The starting design is a nanobody directed at a BrnT family toxin from Hyphomicrobiales, and it sits mainly against the target's β-strands.

Target sequence: MKRGDIIFEWDEAKRERTRLDRGLDFADAPLFFDGRKIVVIPSPRDGEERWRTIAKIEGAYYALIWMWRGDVLRVISMRRAHAGEERAHRTIHGE

Starting nanobody: EVQLVESGGGLVQAGGSLRLSCVASGIDFDLFVFAWYRQPPGNERDWVATIDGDDTYYADSVKGRFTVSRDNAKNTLYLQMNSLEPEDTATYYCWDASRFIWGQGTLVTVSS

Computed backbone of the complex, before any changes:
């Protein structure tokens, strides 16, 4: 599904730390929503729903942690997928 | 194409109950994650409840009063709302998290 009108937001300091520590950039979050095969896992915290989206990007698996803030998609974290998350993606999509 | 259609909203007195339905068409219901969100008048959309298989999760404000469930044979998601309060007044939306699809919403008004 393509959502060219999705507005993304994030904590800029956390974006910079993620770039420095992991080589990943929150600005790449739209790749998780460009119509590629994904797995979505609920990840609720403290009475709020957070979402964990697993995607394969350029041969590797990544996880995006995000939530709705009104109509805005708030990026919370981005990392390489754990082995179980990678397995879930492969199992669901027959890889 | 895939559509989600909510129903069951209406006017109810505080302390009353309603059951909302969300009927999915054009999709296989049983492998996907669904949620209910609500938008009170003049406010932002807030999370209510999530269902993922047999796992259910609830916002603190609705725990013990609301129950989310599904019937895969009917491609229908339910939200049972008990002990309704005026603060529950909102347009309620079902959302297919896996396919990023919103329903059109159904209005619930809780009067004192």

Residues are numbered sequentially along each chain, not by an antibody scheme. The binder's CDR1, CDR3 and framework Y37 gather around target W51, with CDR3 also reaching W66, W68 and the helix residue F33. CDR2 and framework W47 cover the target's stretch from P42 to E49.

All structures and outcomes here are computed predictions, untested by experiment. Each variant is built on the current lead, initially the starting design, and compared with it.

## Variant 1: D52Y

Binder D52, in CDR2, rests against target P42. Is D52Y affinity-enhancing, affinity-reducing or affinity-neutral?

Prediction: Affinity-enhancing, and the variant becomes the current lead. Y52 also meets P42, and an aromatic face probably suits the nonpolar proline ring better than a charged carboxylate does.

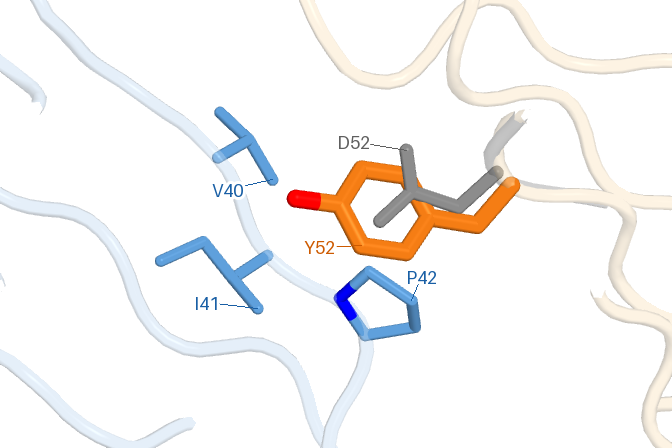
D52Y beside target V40, I41 and P42, with the old side chain gray, the new one orange and target residues blue. These views use one predicted model apiece and draw its polar contacts as dashes; the description keeps to bonds found in a majority of the models.

## Variant 2: Y52V and R99E

Binder Y52 lies on target P42, and R99 in CDR3 forms a backbone hydrogen bond with target R3. Is Y52V with R99E better, worse or a tie?

Prediction: Far worse. Both contacts persist, but binder T50 stops packing against target E49, and binder W102 leaves target M1. Valine may cover too little surface, though its effect cannot be separated from the charge reversal.

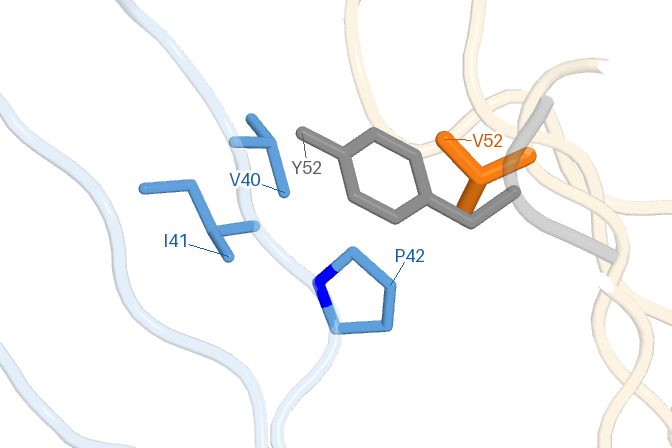
Y52V with target V40, I41 and P42.

## Variant 3: R99K

Binder R99 has its backbone hydrogen bond to target R3. Is R99K any cause for concern?

Prediction: No, it seems to leave binding alone, and the lead stands. K99 keeps the positive charge but has no consistent target contact, suggesting that the hydrogen bond contributes little.

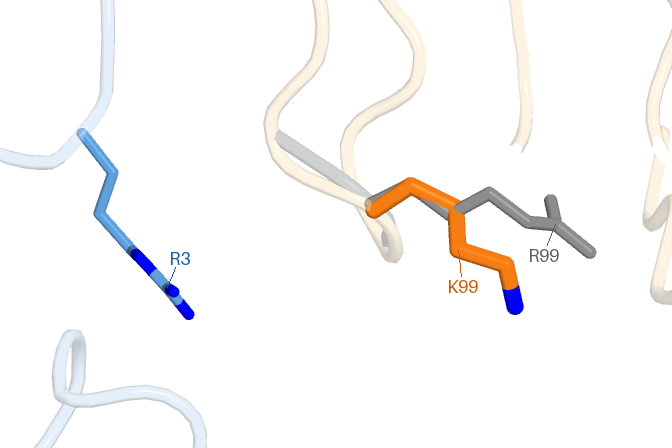
R99K with target R3.

## Variant 4: A97P

Binder A97, in CDR3, touches target W51. Does A97P weaken binding?

Prediction: No, it strengthens it, giving a new lead. P97 meets both V40 and W51 on the target's strands. Binder W47 gains target P44, while binder R45, F100 and W102 lose target G70, W66 and M1, respectively. Proline plausibly adds nonpolar surface and stiffens the loop.

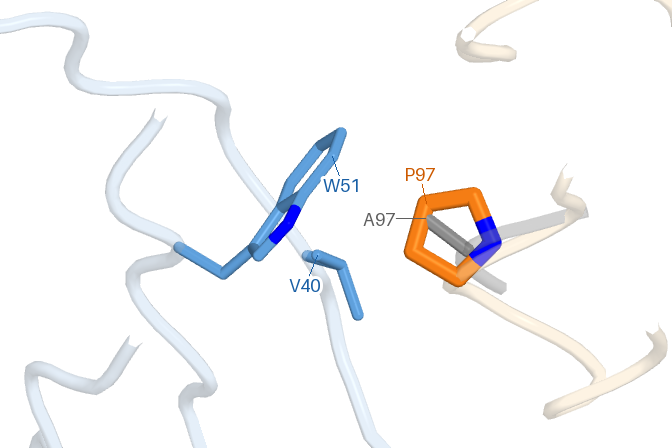
A97P with target V40 and W51.

## Variant 5: S98L

Binder S98, in CDR3, only grazes target R3, I38 and V40. Would S98L count as affinity maturation?

Prediction: No, affinity stays about flat, so S98 remains. L98 settles against target loop residue I38, and binder F100 regains target W66. The added hydrophobic contact may be too peripheral to matter.

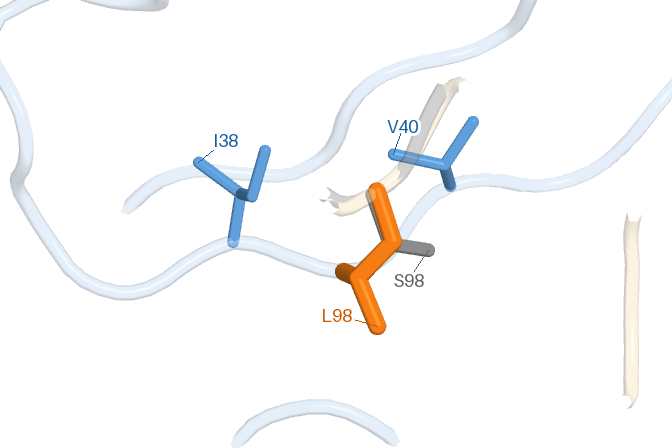
S98L with target I38 and V40.

## Variant 6: T50H

Binder T50, in CDR2, contacts target P42, E49 and W51, with a hydrogen bond to E49. Does T50H enhance affinity, reduce it or leave it neutral?

Prediction: Roughly affinity-neutral, and T50 stays. H50 keeps target P42 and the E49 bond but trades W51 for P44. Binder W47 gains a hydrogen bond to target E49 and loses P44 and G47. The gains and losses may cancel.

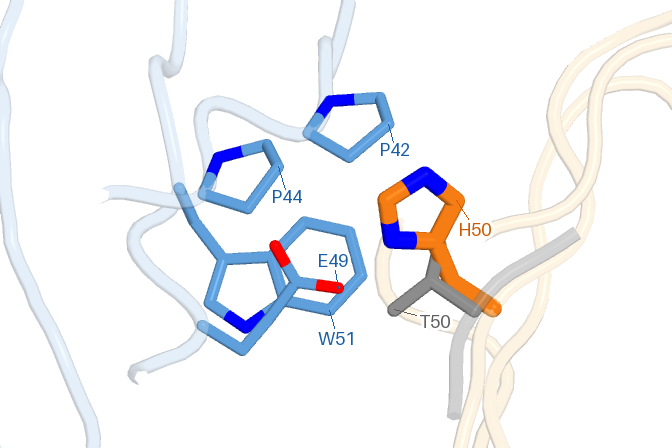
T50H with target P42, P44, E49 and W51.

## Variant 7: F34M

Binder F34, in CDR1, has no consistent contact with the target. Which label fits F34M: better, worse or tie?

Prediction: Better, and it becomes the lead. M34 makes no regular target contact either, so the contacts do not explain the gain. This position usually faces a nanobody's core, where methionine might subtly adjust the loop's support.

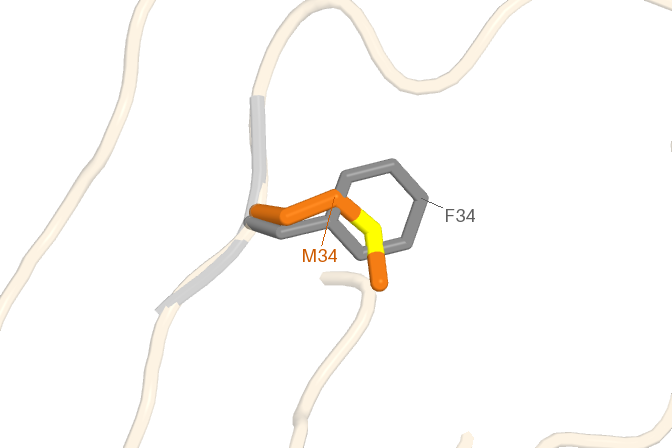
F34M, with no target residue near enough to be drawn.

## Variant 8: Y52W and R99S

In the current lead, binder Y52 touches target I41 as well as P42, and R99 retains its backbone bond to target R3. Is there reason to worry about Y52W with R99S?

Prediction: Yes, binding is expected to worsen. Both new residues keep those contacts, but binder F100 loses target L73. The bulkier indole could shift the fit, although neither mutation is tested alone.

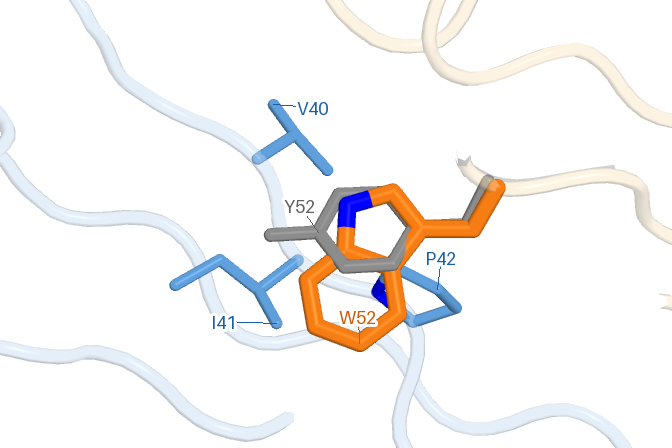
Y52W with target V40, I41 and P42.

## Variant 9: A59D

Binder A59, in CDR2, brushes target loop residue G47. Is binding weaker with A59D?

Prediction: Yes, it is. D59 still only skims G47, and the decline comes despite a new salt bridge between binder R45 and target D71. A negative charge may be unwelcome near the target's acidic E48 and E49.

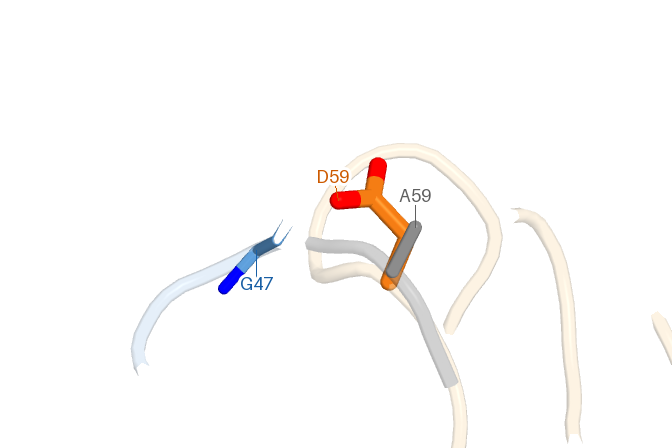
A59D with target G47.

## Variant 10: V33N

Binder V33, in CDR1, now packs against target W51. Is V33N an affinity-maturing change?

Prediction: No, it erodes affinity. N33 forms a hydrogen bond to the backbone of target V40 but gives up W51. The polar bond apparently cannot replace a compact hydrophobic contact with the indole.

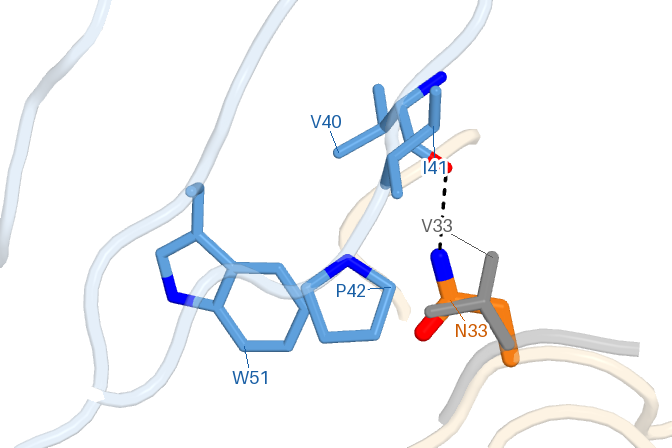
V33N with target V40, I41, P42 and W51.

## Variant 11: V33M

The lead keeps binder V33 against target W51. Should V33M be classed as affinity-enhancing, affinity-reducing or affinity-neutral?

Prediction: Strongly affinity-reducing. M33 reaches target V40 and P42 as well as W51, so touching more residues is no guarantee of improvement. The longer chain may crowd a space that suits valine.

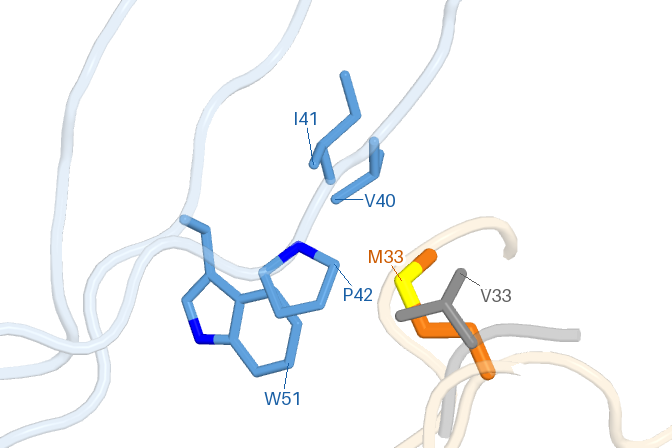
V33M with target V40, I41, P42 and W51.

## Variant 12: Y52L

Binder Y52 spans target I41 and P42. Does Y52L come out better, worse or tied?

Prediction: Much worse. L52 holds P42 but loses I41. Hydrophobicity alone seems insufficient, and a shorter, branched side chain may be unable to lie along this strand.

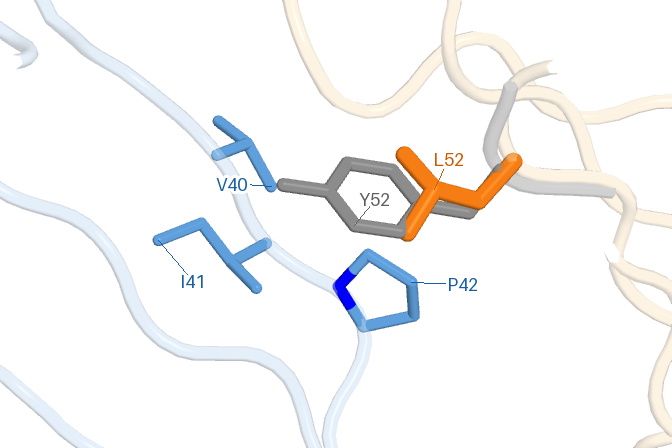
Y52L with target V40, I41 and P42.

## Variant 13: R99N

Binder R99 meets target R3 through a backbone hydrogen bond. Should R99N raise concern?

Prediction: No, binding looks much the same, and the lead is unchanged. N99 preserves the bond. Together with R99K, this suggests that neither arginine nor a positive charge is required here.

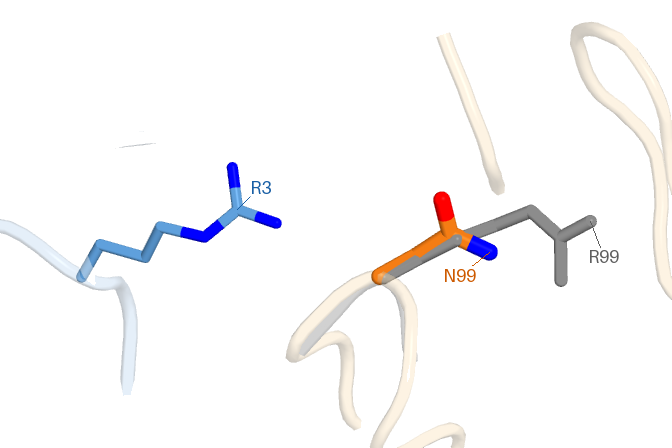
R99N with target R3.

## Variant 14: A35F

Binder A35, in CDR1, sits against target W51. Does A35F loosen binding?

Prediction: Yes, severely. The variant has no reliably modelled binding position, so its contacts cannot be described. A phenyl ring probably does not fit where a methyl group meets the target's tryptophan.

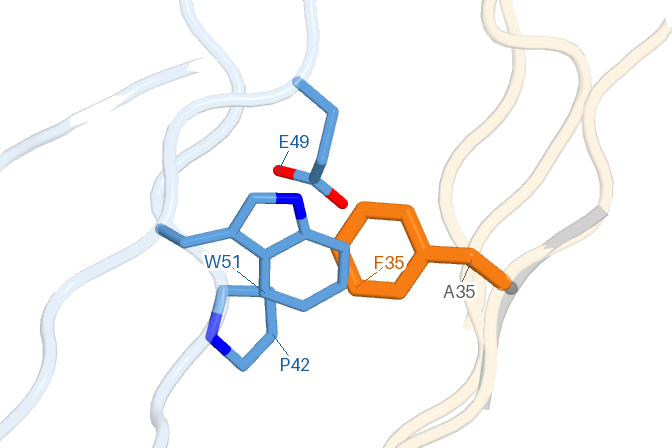
A35F laid onto the earlier design's pose, with target P42, E49 and W51.

## Variant 15: W95F and F100M

In CDR3, binder W95 contacts target W51 and W68, while binder F100 contacts target R3, I6, F33, W68 and L73. Do W95F and F100M together mature affinity?

Prediction: Yes, they do, and both enter the lead. F95 meets target W51, W66 and W68. M100 meets target F33, W66 and W68, giving up R3, I6 and L73. A smaller ring and a flexible chain may nest better among these aromatics, but neither mutation can be credited individually.

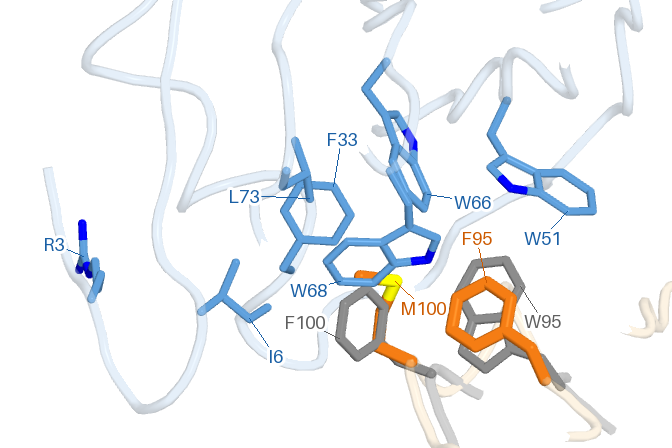
W95F and F100M with target R3, I6, F33, W51, W66, W68 and L73.

## Variant 16: F95V

Binder F95 lies against target W51, W66 and W68. Is F95V enhancing, reducing or neutral for affinity?

Prediction: Affinity-reducing. V95 retains only W68, and binder framework residue E44 loses target G70. Valine is probably too small to bridge the tryptophans.

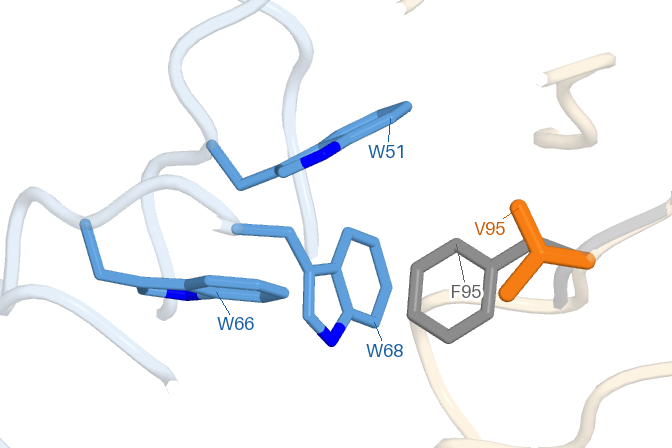
F95V with target W51, W66 and W68.

## Variant 17: Y57H

Binder Y57, in CDR2, now rests on target P44. Is Y57H better, worse or a tie?

Prediction: About a tie, so Y57 stays. H57 touches target P42 and P44, while binder W47 loses P44. Either ring seems able to cover this proline patch.

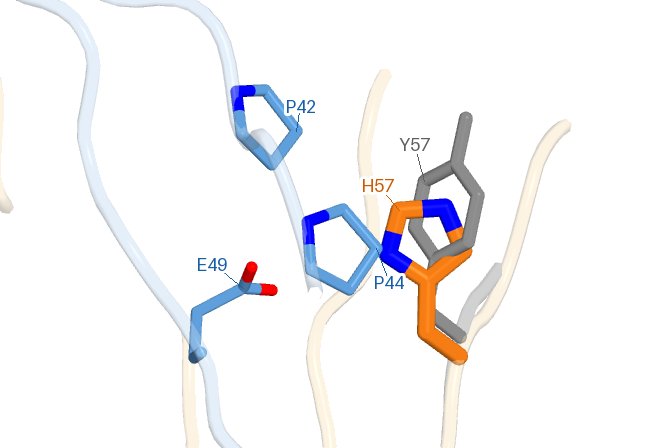
Y57H with target P42, P44 and E49.

## Variant 18: Y57M and F95V

Binder Y57 touches target P44, and binder F95 touches target W51, W66 and W68. Is combining Y57M with F95V a concern?

Prediction: Yes, binding is expected to decline. M57 meets target P42 and P44, and binder P97 gains target W68. However, V95 again keeps only W68, and binder E44 again loses target G70. Since F95V is unfavorable alone, it could explain the result, with Y57M failing to compensate.

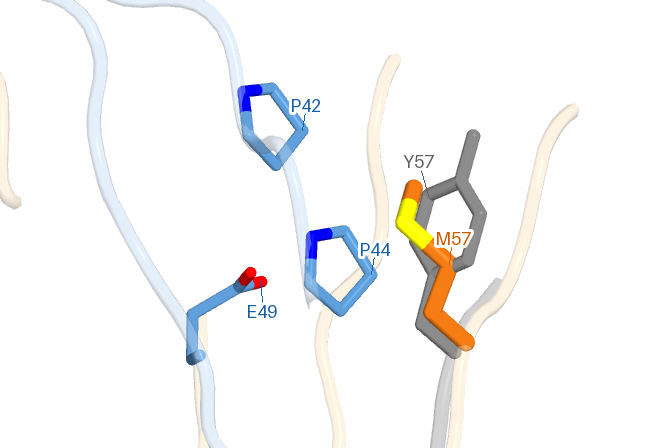
Y57M with target P42, P44 and E49.

## Variant 19: Y52M

Binder Y52 covers target I41 and P42. Does Y52M weaken binding?

Prediction: No, binding looks about the same, and the lead keeps Y52. M52 preserves both contacts, unlike leucine. Reach and shape therefore seem more important here than aromaticity.

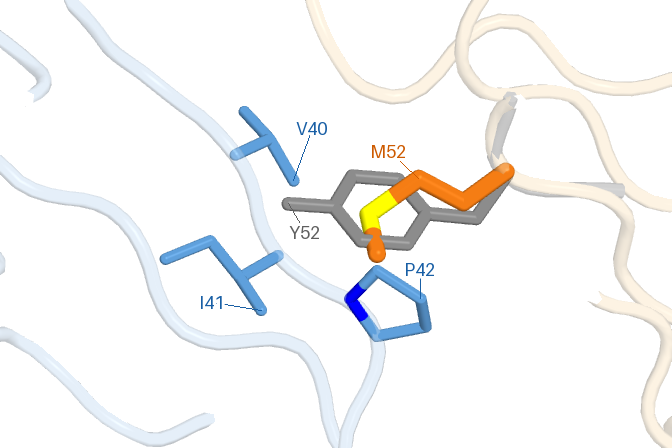
Y52M with target V40, I41 and P42.

## The final design

The best design overall is variant 15, carrying F34M, D52Y, W95F, A97P and F100M. It is predicted to bind far better than the starting nanobody, with a confidently modelled interface.

Final sequence: EVQLVESGGGLVQAGGSLRLSCVASGIDFDLFVMAWYRQPPGNERDWVATIYGDDTYYADSVKGRFTVSRDNAKNTLYLQMNSLEPEDTATYYCFDPSRMIWGQGTLVTVSS

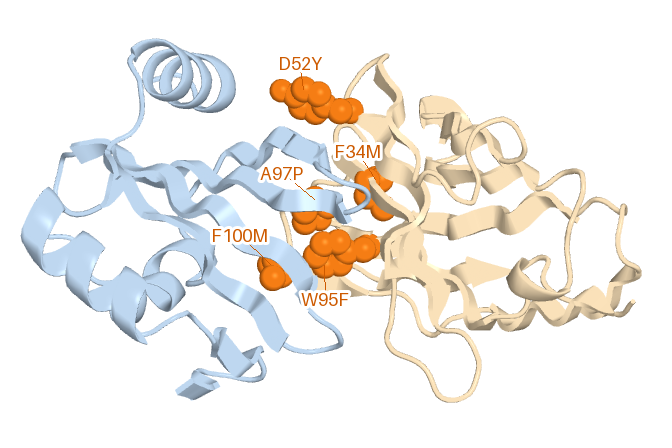
The final complex, with the target pale blue, the binder pale orange and side chains that differ from the start as orange spheres.

## What this target wants

The predictions favor close-fitting nonpolar side chains over the target's W51, W66 and W68. Around W51, they favor compact binder residues: V33, A35 and P97. Binder F95 spans the tryptophans and, in the favored pairing, M100 extends that coverage to target F33. Binder framework residues Y37 and W102 rest on target W68, and Y37 also forms a hydrogen bond to target W51, though neither is varied here.

Along target I41 and P42, binder position 52 does best with tyrosine or methionine, which reach both residues. Binder position 50 accepts threonine or histidine, each hydrogen bonding to target E49, and position 57 accepts tyrosine or histidine against target P44. Binder positions 98 and 99 tolerate the single mutations tried, while M34 is favored without touching the target.

In the binder, the predictions argue against bulk at 35, asparagine or methionine at 33, leucine at 52, valine at 95 and aspartate at 59. An extra contact, hydrogen bond or salt bridge does not by itself improve predicted binding, which appears to depend more on fit against the target's tryptophans and prolines.